User: The target is a TIGR02450 family Trp-rich protein from Gammaproteobacteria.

Target sequence: MNKINPKKLLNSKWTAVTPINKEKHFIISKMQFDEEGIVVVDCCIEAVMSKRAMTINWLDLKDESHWLQGWK

Starting nanobody, numbered sequentially: QVQLQESGGGLVQAGGSLRLSCAASERTISIDLMGWYRQAPGKEREFVATIVEGGNEDYADSVKGRFTISRDNAKNTVYLQMNSLKPEDTAVYYCAAARATEEGYSEYWGQGTQVTVSS

The predicted pose of the binder on its target:
Amino acid sequence: MNKINPKKLLNSKWTAVTPINKEKHFIISKMQFDEEGIVVVDCCIEAVMSKRAMTINWLDLKDESHWLQGWK
Amino acid sequence: QVQLQESGGGLVQAGGSLRLSCAASERTISIDLMGWYRQAPGKEREFVATIVEGGNEDYADSVKGRFTISRDNAKNTVYLQMNSLKPEDTAVYYCAAARATEEGYSEYWGQGTQVTVSS
């Protein structure tokens, strides 16, 4: 599993193991936490160059079968 | 500030070949991603190919087997070898690059070079 600190996810780089629509390289473009700063309430990932963004469950990034850290 | 300059476009007969080059103005920085996009008149810009600094290549299905991307990291230059060209490959080809930063990434685009494939 990928080791992830959600407070350090903003601007992190990611590679989709199985690209969809030829979108392989991504950056975390938005992270929002609740008022206590504990629970992630929004996480957005953005495809590099195409700029297509989508909301994801940040815990999905822990799955090494779907995501690699960095642009590989 | 990085600037990208494309070269190698032109007019070619169907079945012919062209090689595009794109050089970054700054050679002393690492560029994480380099690639090519294209835009035909009246269409949206579409992905053609990318190459990461580590050498992994990706291609659009429409160009696989015909186009080859490569890079020279020492020159911060990316190339696109285009073989078996078809009229549907006619487009303005844009060089693109991305460099990761602490605040996200820096994105760079060239001004484009015209590729015209006549039947």
């Amino acid at each position: 599993m990928n080791k992830i600190n959600p407070k350090k996810l903003l601007n992190s780089k990611w590679t989709a193991v199985t690209p969809i629509n030829k979108e392989k390289h991504f950056i975390i473009s938005k992270m929002q936490f609740d008022e206590e700063g504990i629970v992630v309430v929004d996480c957005c990932i953005e495809a590099v160059m195409s700029k297509r963004a989508m909301t994801i469950n940040w815990l999905d990034l822990k799955d090494e079968s779907h995501w690699l850290q960095g642009w590989k | 500030q990085v600037q990208l300059q494309e070269s190698g476009g032109g007019l070619v007969q169907a079945g012919g070949s062209l090689r595009l080059s794109c050089a970054a103005s700054e050679r002393t920085i690492s560029i994480d991603l380099m690639g090519w996009y294209r835009q035909a008149p009246g269409k949206e810009r579409e992905f053609v190919a990318t190459i990461v600094e580590g050498g992994n290549e990706d291609y659009a299905d429409s160009v696989k087997g015909r186009f080859t991307i490569s890079r020279d990291n020492a020159k911060n230059t990316v190339y696109l070898q285009m073989n078996s060209l078809k009229p549907e490959d006619t487009a303005v080809y844009y060089c693109a690059a991305a460099r990761a930063t602490e605040e996200g990434y820096s994105e760079y685009w060239g001004q484009g070079t015209q590729v015209t494939v006549s039947s």

All structures and effects on binding here are computed predictions rather than measurements.

What does the binder mutation D58T do?

Reply: Asp58, in CDR2, rests against the target's Lys24 and forms a salt bridge with it. The mutant comes out level in the prediction, so the start remains the running best. Thr58 still touches Lys24, which suggests that the charge pairing adds little.

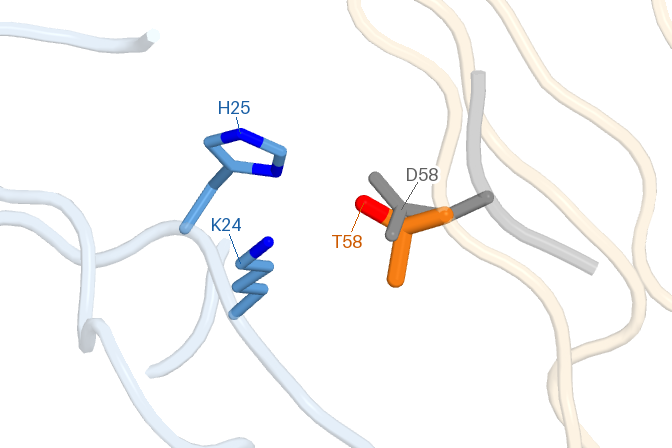
D58T near target Lys24 and His25, with the old side chain gray, the new one orange and target residues blue. Dashes in these pictures mark polar contacts in a single prediction; only those that persist from model to model count as bonds in the text.

User: What about N56W?

Reply: Asn56, also in CDR2, only grazes the target's Lys72. The mutation is expected to hurt. The mutant cannot be placed reliably on the target, so its contacts are unknown, but tryptophan may be too bulky here.

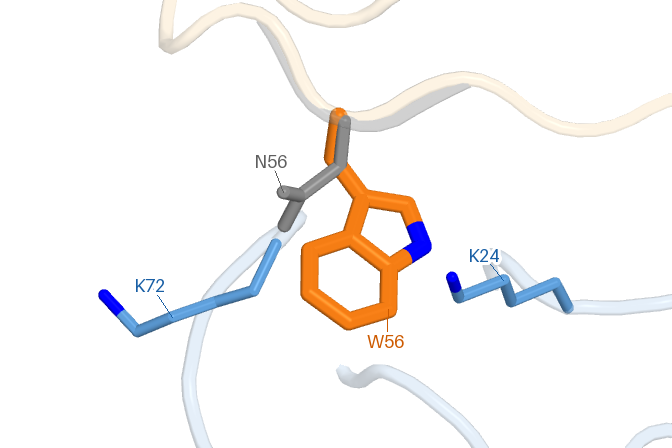
N56W laid onto the earlier pose, near target Lys24 and Lys72.

User: And L33T together with A98E?

Reply: Leu33 in CDR1 sits against the target's His25, Val48 and Trp71, and Ala98 in CDR3 meets the same tryptophan. This mutant is a poorer predicted binder, with no dependable binding geometry. Both mutations bring polar groups to a largely nonpolar patch, though either could be responsible.

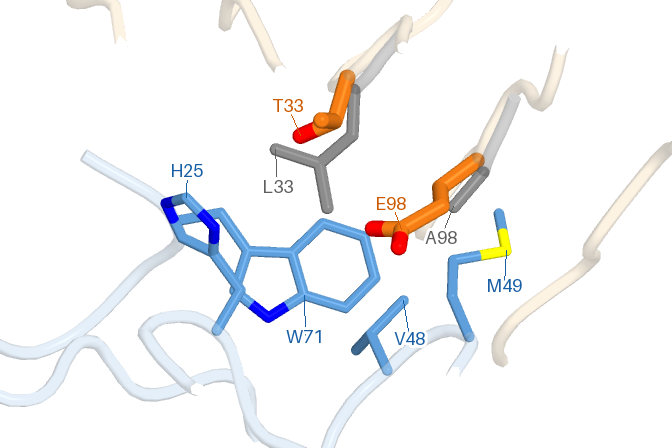
L33T and A98E laid onto the earlier pose, near target His25, Val48, Met49 and Trp71.

User: How do A96V and Y105W fare?

Reply: Both lie in CDR3. Ala96 touches the target's Met49, while Tyr105 lies against target Ile27, Val48 and Trp71 and hydrogen-bonds to Lys51. The pair comes out behind in the prediction, and its placement is uncertain. Either larger side chain might crowd the interface, and tryptophan lacks the tyrosine hydroxyl.

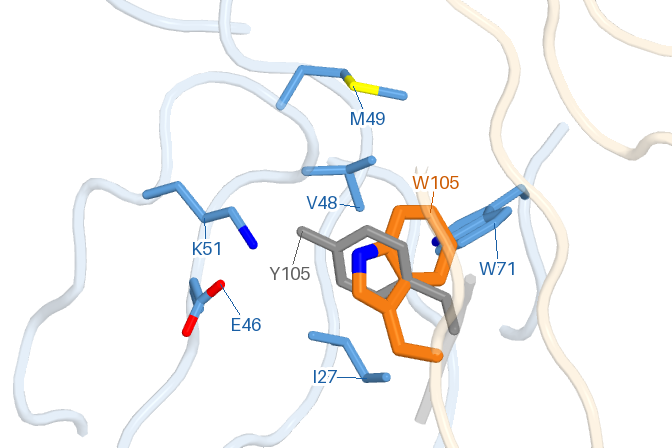
Y105W laid onto the earlier pose, near target Ile27, Val48, Lys51 and Trp71.

User: What if Y105W is paired with L33V?

Reply: Leu33 and Tyr105 share the target's Val48 and Trp71 as partners. The predicted effect is negative, and the new contacts are unresolved. Valine may fall short of leucine's reach, or tryptophan may fit badly. Both mutants carrying Y105W lose ground, but neither isolates it.

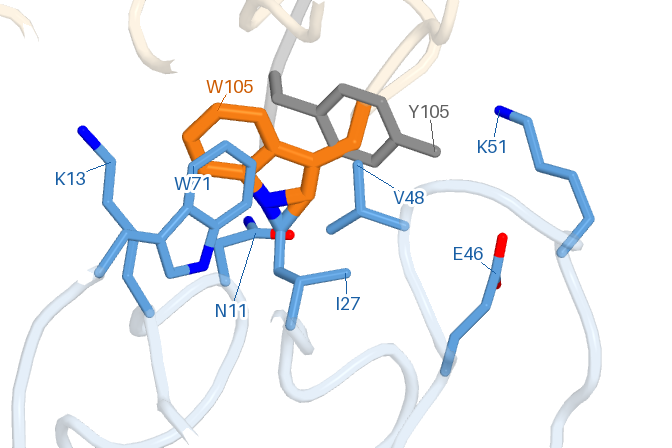
Y105W with target Ile27, Val48, Lys51 and Trp71.

User: What happens with A96I and E102K?

Reply: Ala96 contacts the target's Met49, and Glu102 in CDR3 just brushes target Asn11. This is expected to be a weaker binder. Without a trustworthy model of the complex, crowding by isoleucine and the charge reversal both remain possible causes.

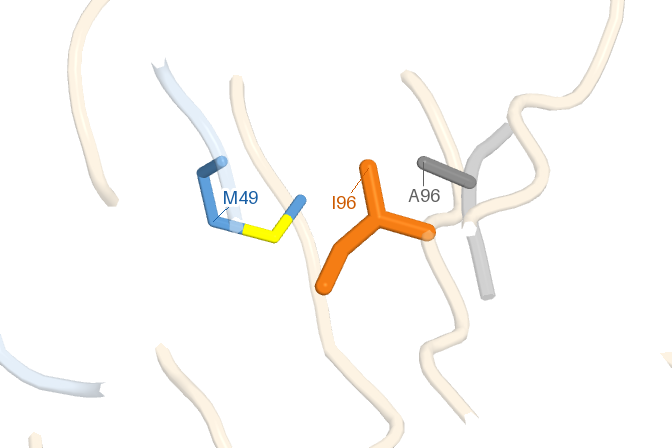
A96I beside target Met49.

User: And L33N alone?

Reply: Leu33 offers a hydrocarbon surface to the target's His25, Val48 and Trp71. Replacing it is expected to hurt, and no clear binding mode emerges. Asparagine is similar in size but polar, so this position probably needs hydrophobic character.

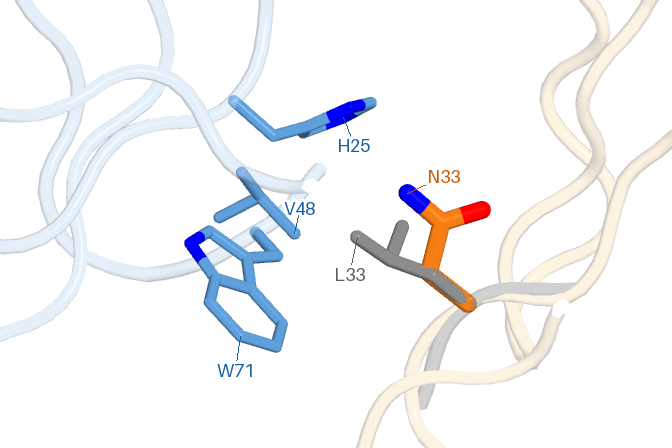
L33N laid onto the earlier pose, near target His25, Val48 and Trp71.

User: What about V52Y with E103Q?

Reply: Val52 in CDR2 leans on the target's Lys72, while Glu103 in CDR3 has marginal contact with target Asn11. The mutant is a poorer predicted binder whose position on the target is unclear. The tyrosine ring may not fit, although the lost charge could also matter.

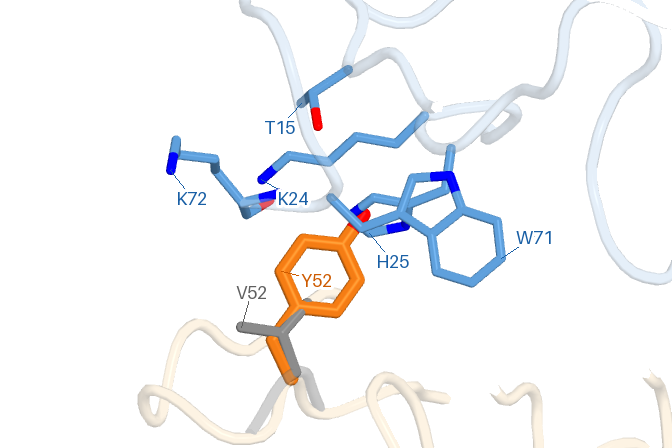
V52Y laid onto the earlier pose, near target His25, Trp71 and Lys72.

User: What does A100Q do?

Reply: Ala100 in CDR3 nestles against the target's Lys13 and Trp71. The predicted effect is negative. No reliable contacts can be assigned to glutamine, but a space that suits a methyl group plausibly cannot take a long polar side chain.

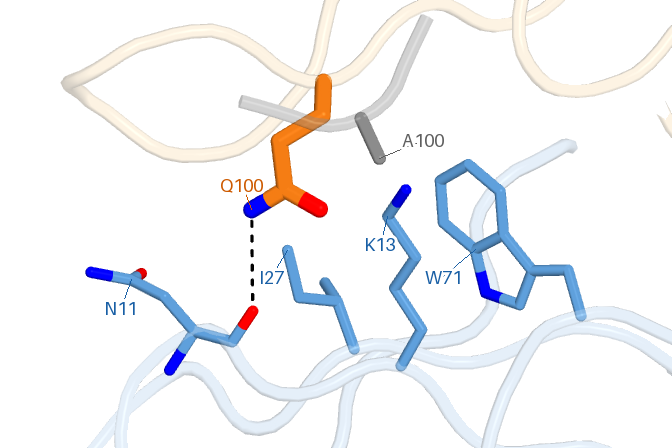
A100Q with target Asn11, Lys13, Ile27 and Trp71.

User: And Y105D?

Reply: Tyr105 spans the target's Ile27, Val48 and Trp71 and hydrogen-bonds to its Lys51. The mutant comes out behind in the prediction, without a settled orientation. Aspartate could in principle pair with that lysine, but it probably cannot replace the ring's broad nonpolar surface.

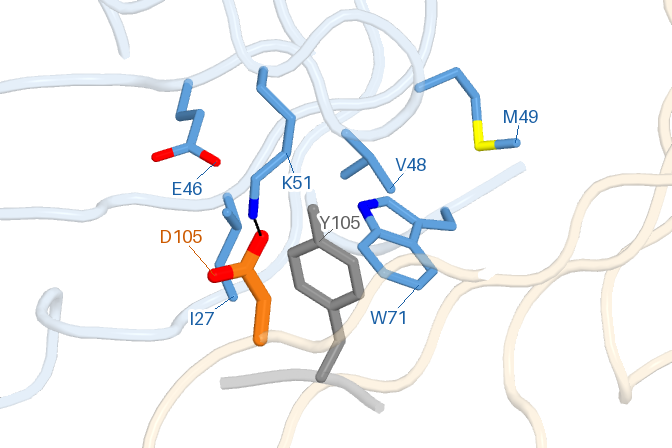
Y105D with target Ile27, Val48, Lys51 and Trp71.

User: How does L33K fare?

Reply: This again replaces the leucine facing target His25, Val48 and Trp71. It is expected to be a weaker binder, so the start is still the running best. The modelled complex is unreliable, but burying a charge here would likely be costly, consistent with the asparagine result.

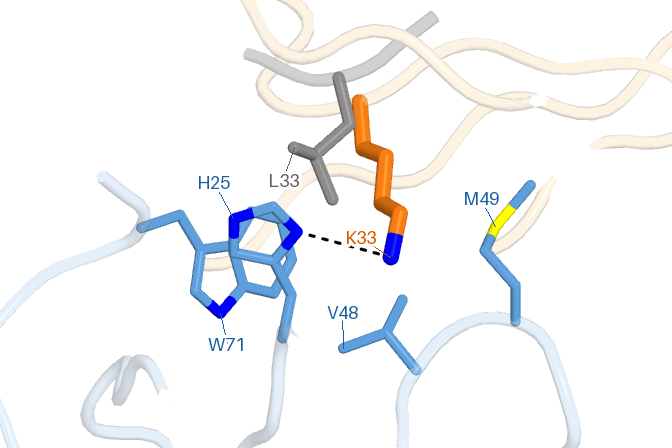
L33K with target His25, Val48, Met49 and Trp71.

User: What about G104K?

Reply: Gly104 in CDR3 makes only glancing contact with the target's Asn11 and Ile27. The mutant is a far better predicted binder and becomes the running best.

Lys104 itself merely skims Asn11, so its own contacts do not explain the gain. Elsewhere, binder Asp32 now meets target Lys13, binder Val52 reaches target Trp71, and binder Glu102 gains a backbone hydrogen bond to Asn11. The binder's Phe47 and Tyr105 lose contact with target Lys22 and Val48, respectively. Replacing a flexible glycine may favor a loop shape that seats the binder better.

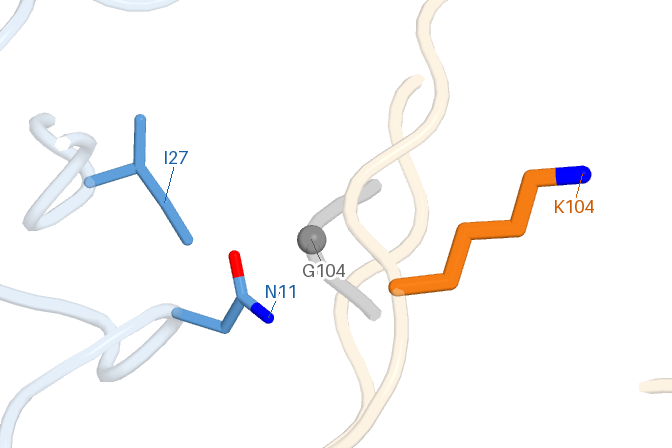
G104K with target Asn11 and Ile27.

User: What happens with A98Y and E102P?

Reply: In the running best, Ala98 touches target Trp71, and Glu102 has its backbone hydrogen bond to target Asn11. The pair is expected to help, and both mutations are carried forward.

Tyr98 covers target Val48 as well as Trp71, and Pro102 keeps the backbone bond. Target Met49 gains contact with binder Phe47 and loses it with binder Ala96. The binder's Glu107 gives up a hydrogen bond to the Met49 backbone but also escapes the like charge of target Glu46. Wider aromatic contact, a stiffer loop or reduced repulsion could contribute, and neither mutation can be credited alone.

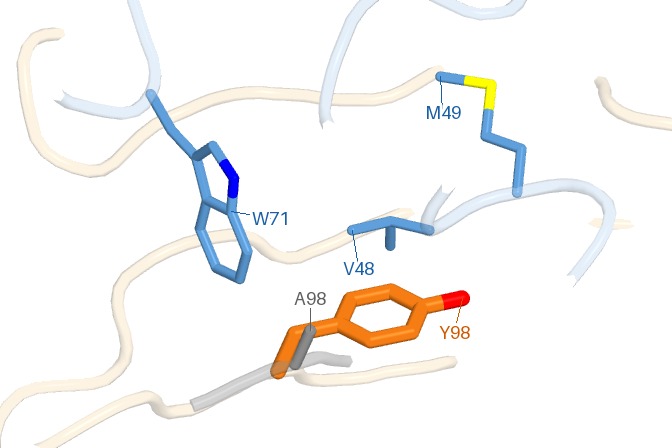
A98Y with target Val48, Met49 and Trp71.

User: And D58F?

Reply: Asp58 still lies against target Lys24, forming its salt bridge. The mutant comes out ahead in the prediction and becomes the running best. Phe58 loses the bridge but contacts the target's Pro19, Lys22 and Lys24. Proline and the hydrocarbon stems of lysines offer nonpolar surface, which likely suits the ring.

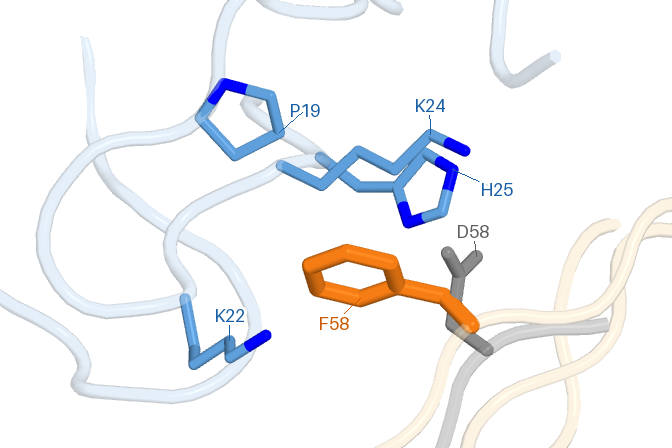
D58F with target Pro19, Lys22, Lys24 and His25.

User: What about T50S with F58Q?

Reply: Thr50 in CDR2 scarcely reaches target His25, while Phe58 covers target Pro19, Lys22 and Lys24. Predicted binding is about unchanged, so the running best stays. Ser50 has no consistent target contact, whereas Gln58 touches Lys24 and hydrogen-bonds to the Lys22 backbone. That bond may offset the lost ring, though the two mutations' effects cannot be separated.

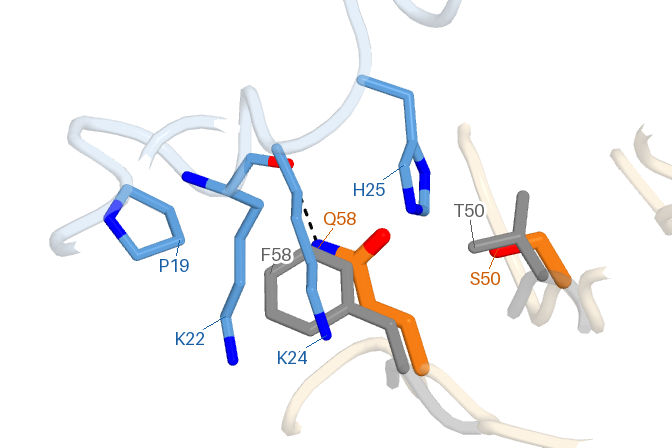
T50S and F58Q with target Pro19, Lys22, Lys24 and His25.

User: And F58E?

Reply: This also removes the ring that lies across target Pro19, Lys22 and Lys24. The predicted effect is negative. Glu58 contacts only Lys24, forming a salt bridge as aspartate does. Across the variants at this position, reaching Lys22 appears to matter more than pairing charges with Lys24.

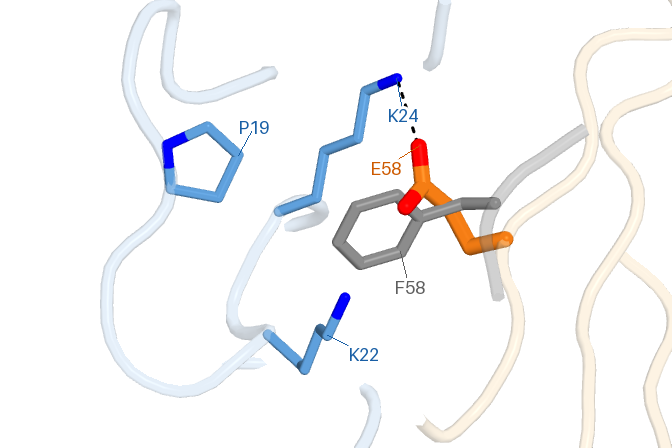
F58E with target Pro19, Lys22 and Lys24.

User: Which design is best overall?

Reply: The one carrying D58F, A98Y, E102P and G104K. It is a far better predicted binder than the start, with a confidently modelled interface.

Its sequence: QVQLQESGGGLVQAGGSLRLSCAASERTISIDLMGWYRQAPGKEREFVATIVEGGNEFYADSVKGRFTISRDNAKNTVYLQMNSLKPEDTAVYYCAAYRATPEKYSEYWGQGTQVTVSS

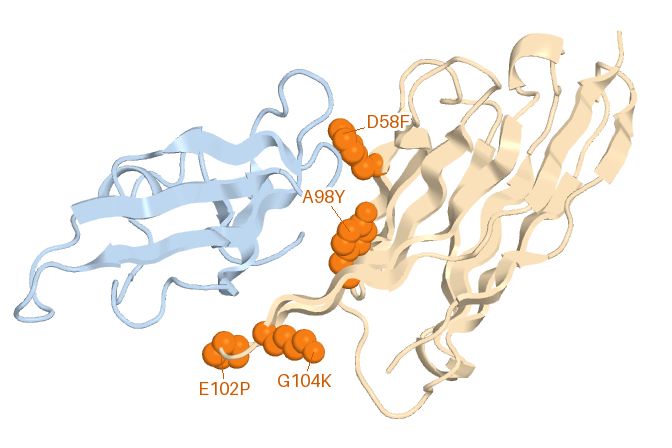
The final complex, with the target pale blue, the binder pale orange and side chains that differ from the start as orange spheres.

User: What does this target want from a binder?

Reply: The predictions favor hydrophobic and aromatic side chains around the target's Trp71 and nearby His25, Ile27 and Val48, supplied by binder Leu33, Val52, Tyr98 and Tyr105. Framework Tyr37 and Phe47 cover target Met49. In CDR3, they favor a small alanine at 100, lysine over glycine at 104, and Pro102 in combination with Tyr98. Binder position 58 does best reaching target Lys22, with phenylalanine or possibly glutamine.

Modelled salt bridges join binder Asp32, Asp61 and Glu107 to target Lys13, Lys22 and Lys51, respectively, though no mutant tests them. The predictions argue against polar or charged residues at binder position 33, acids at 58 or 105, tryptophan at 56 and glutamine at 100. Extra bulk at 52, 96 or 105 also looks unfavorable, but that evidence comes only from paired mutations.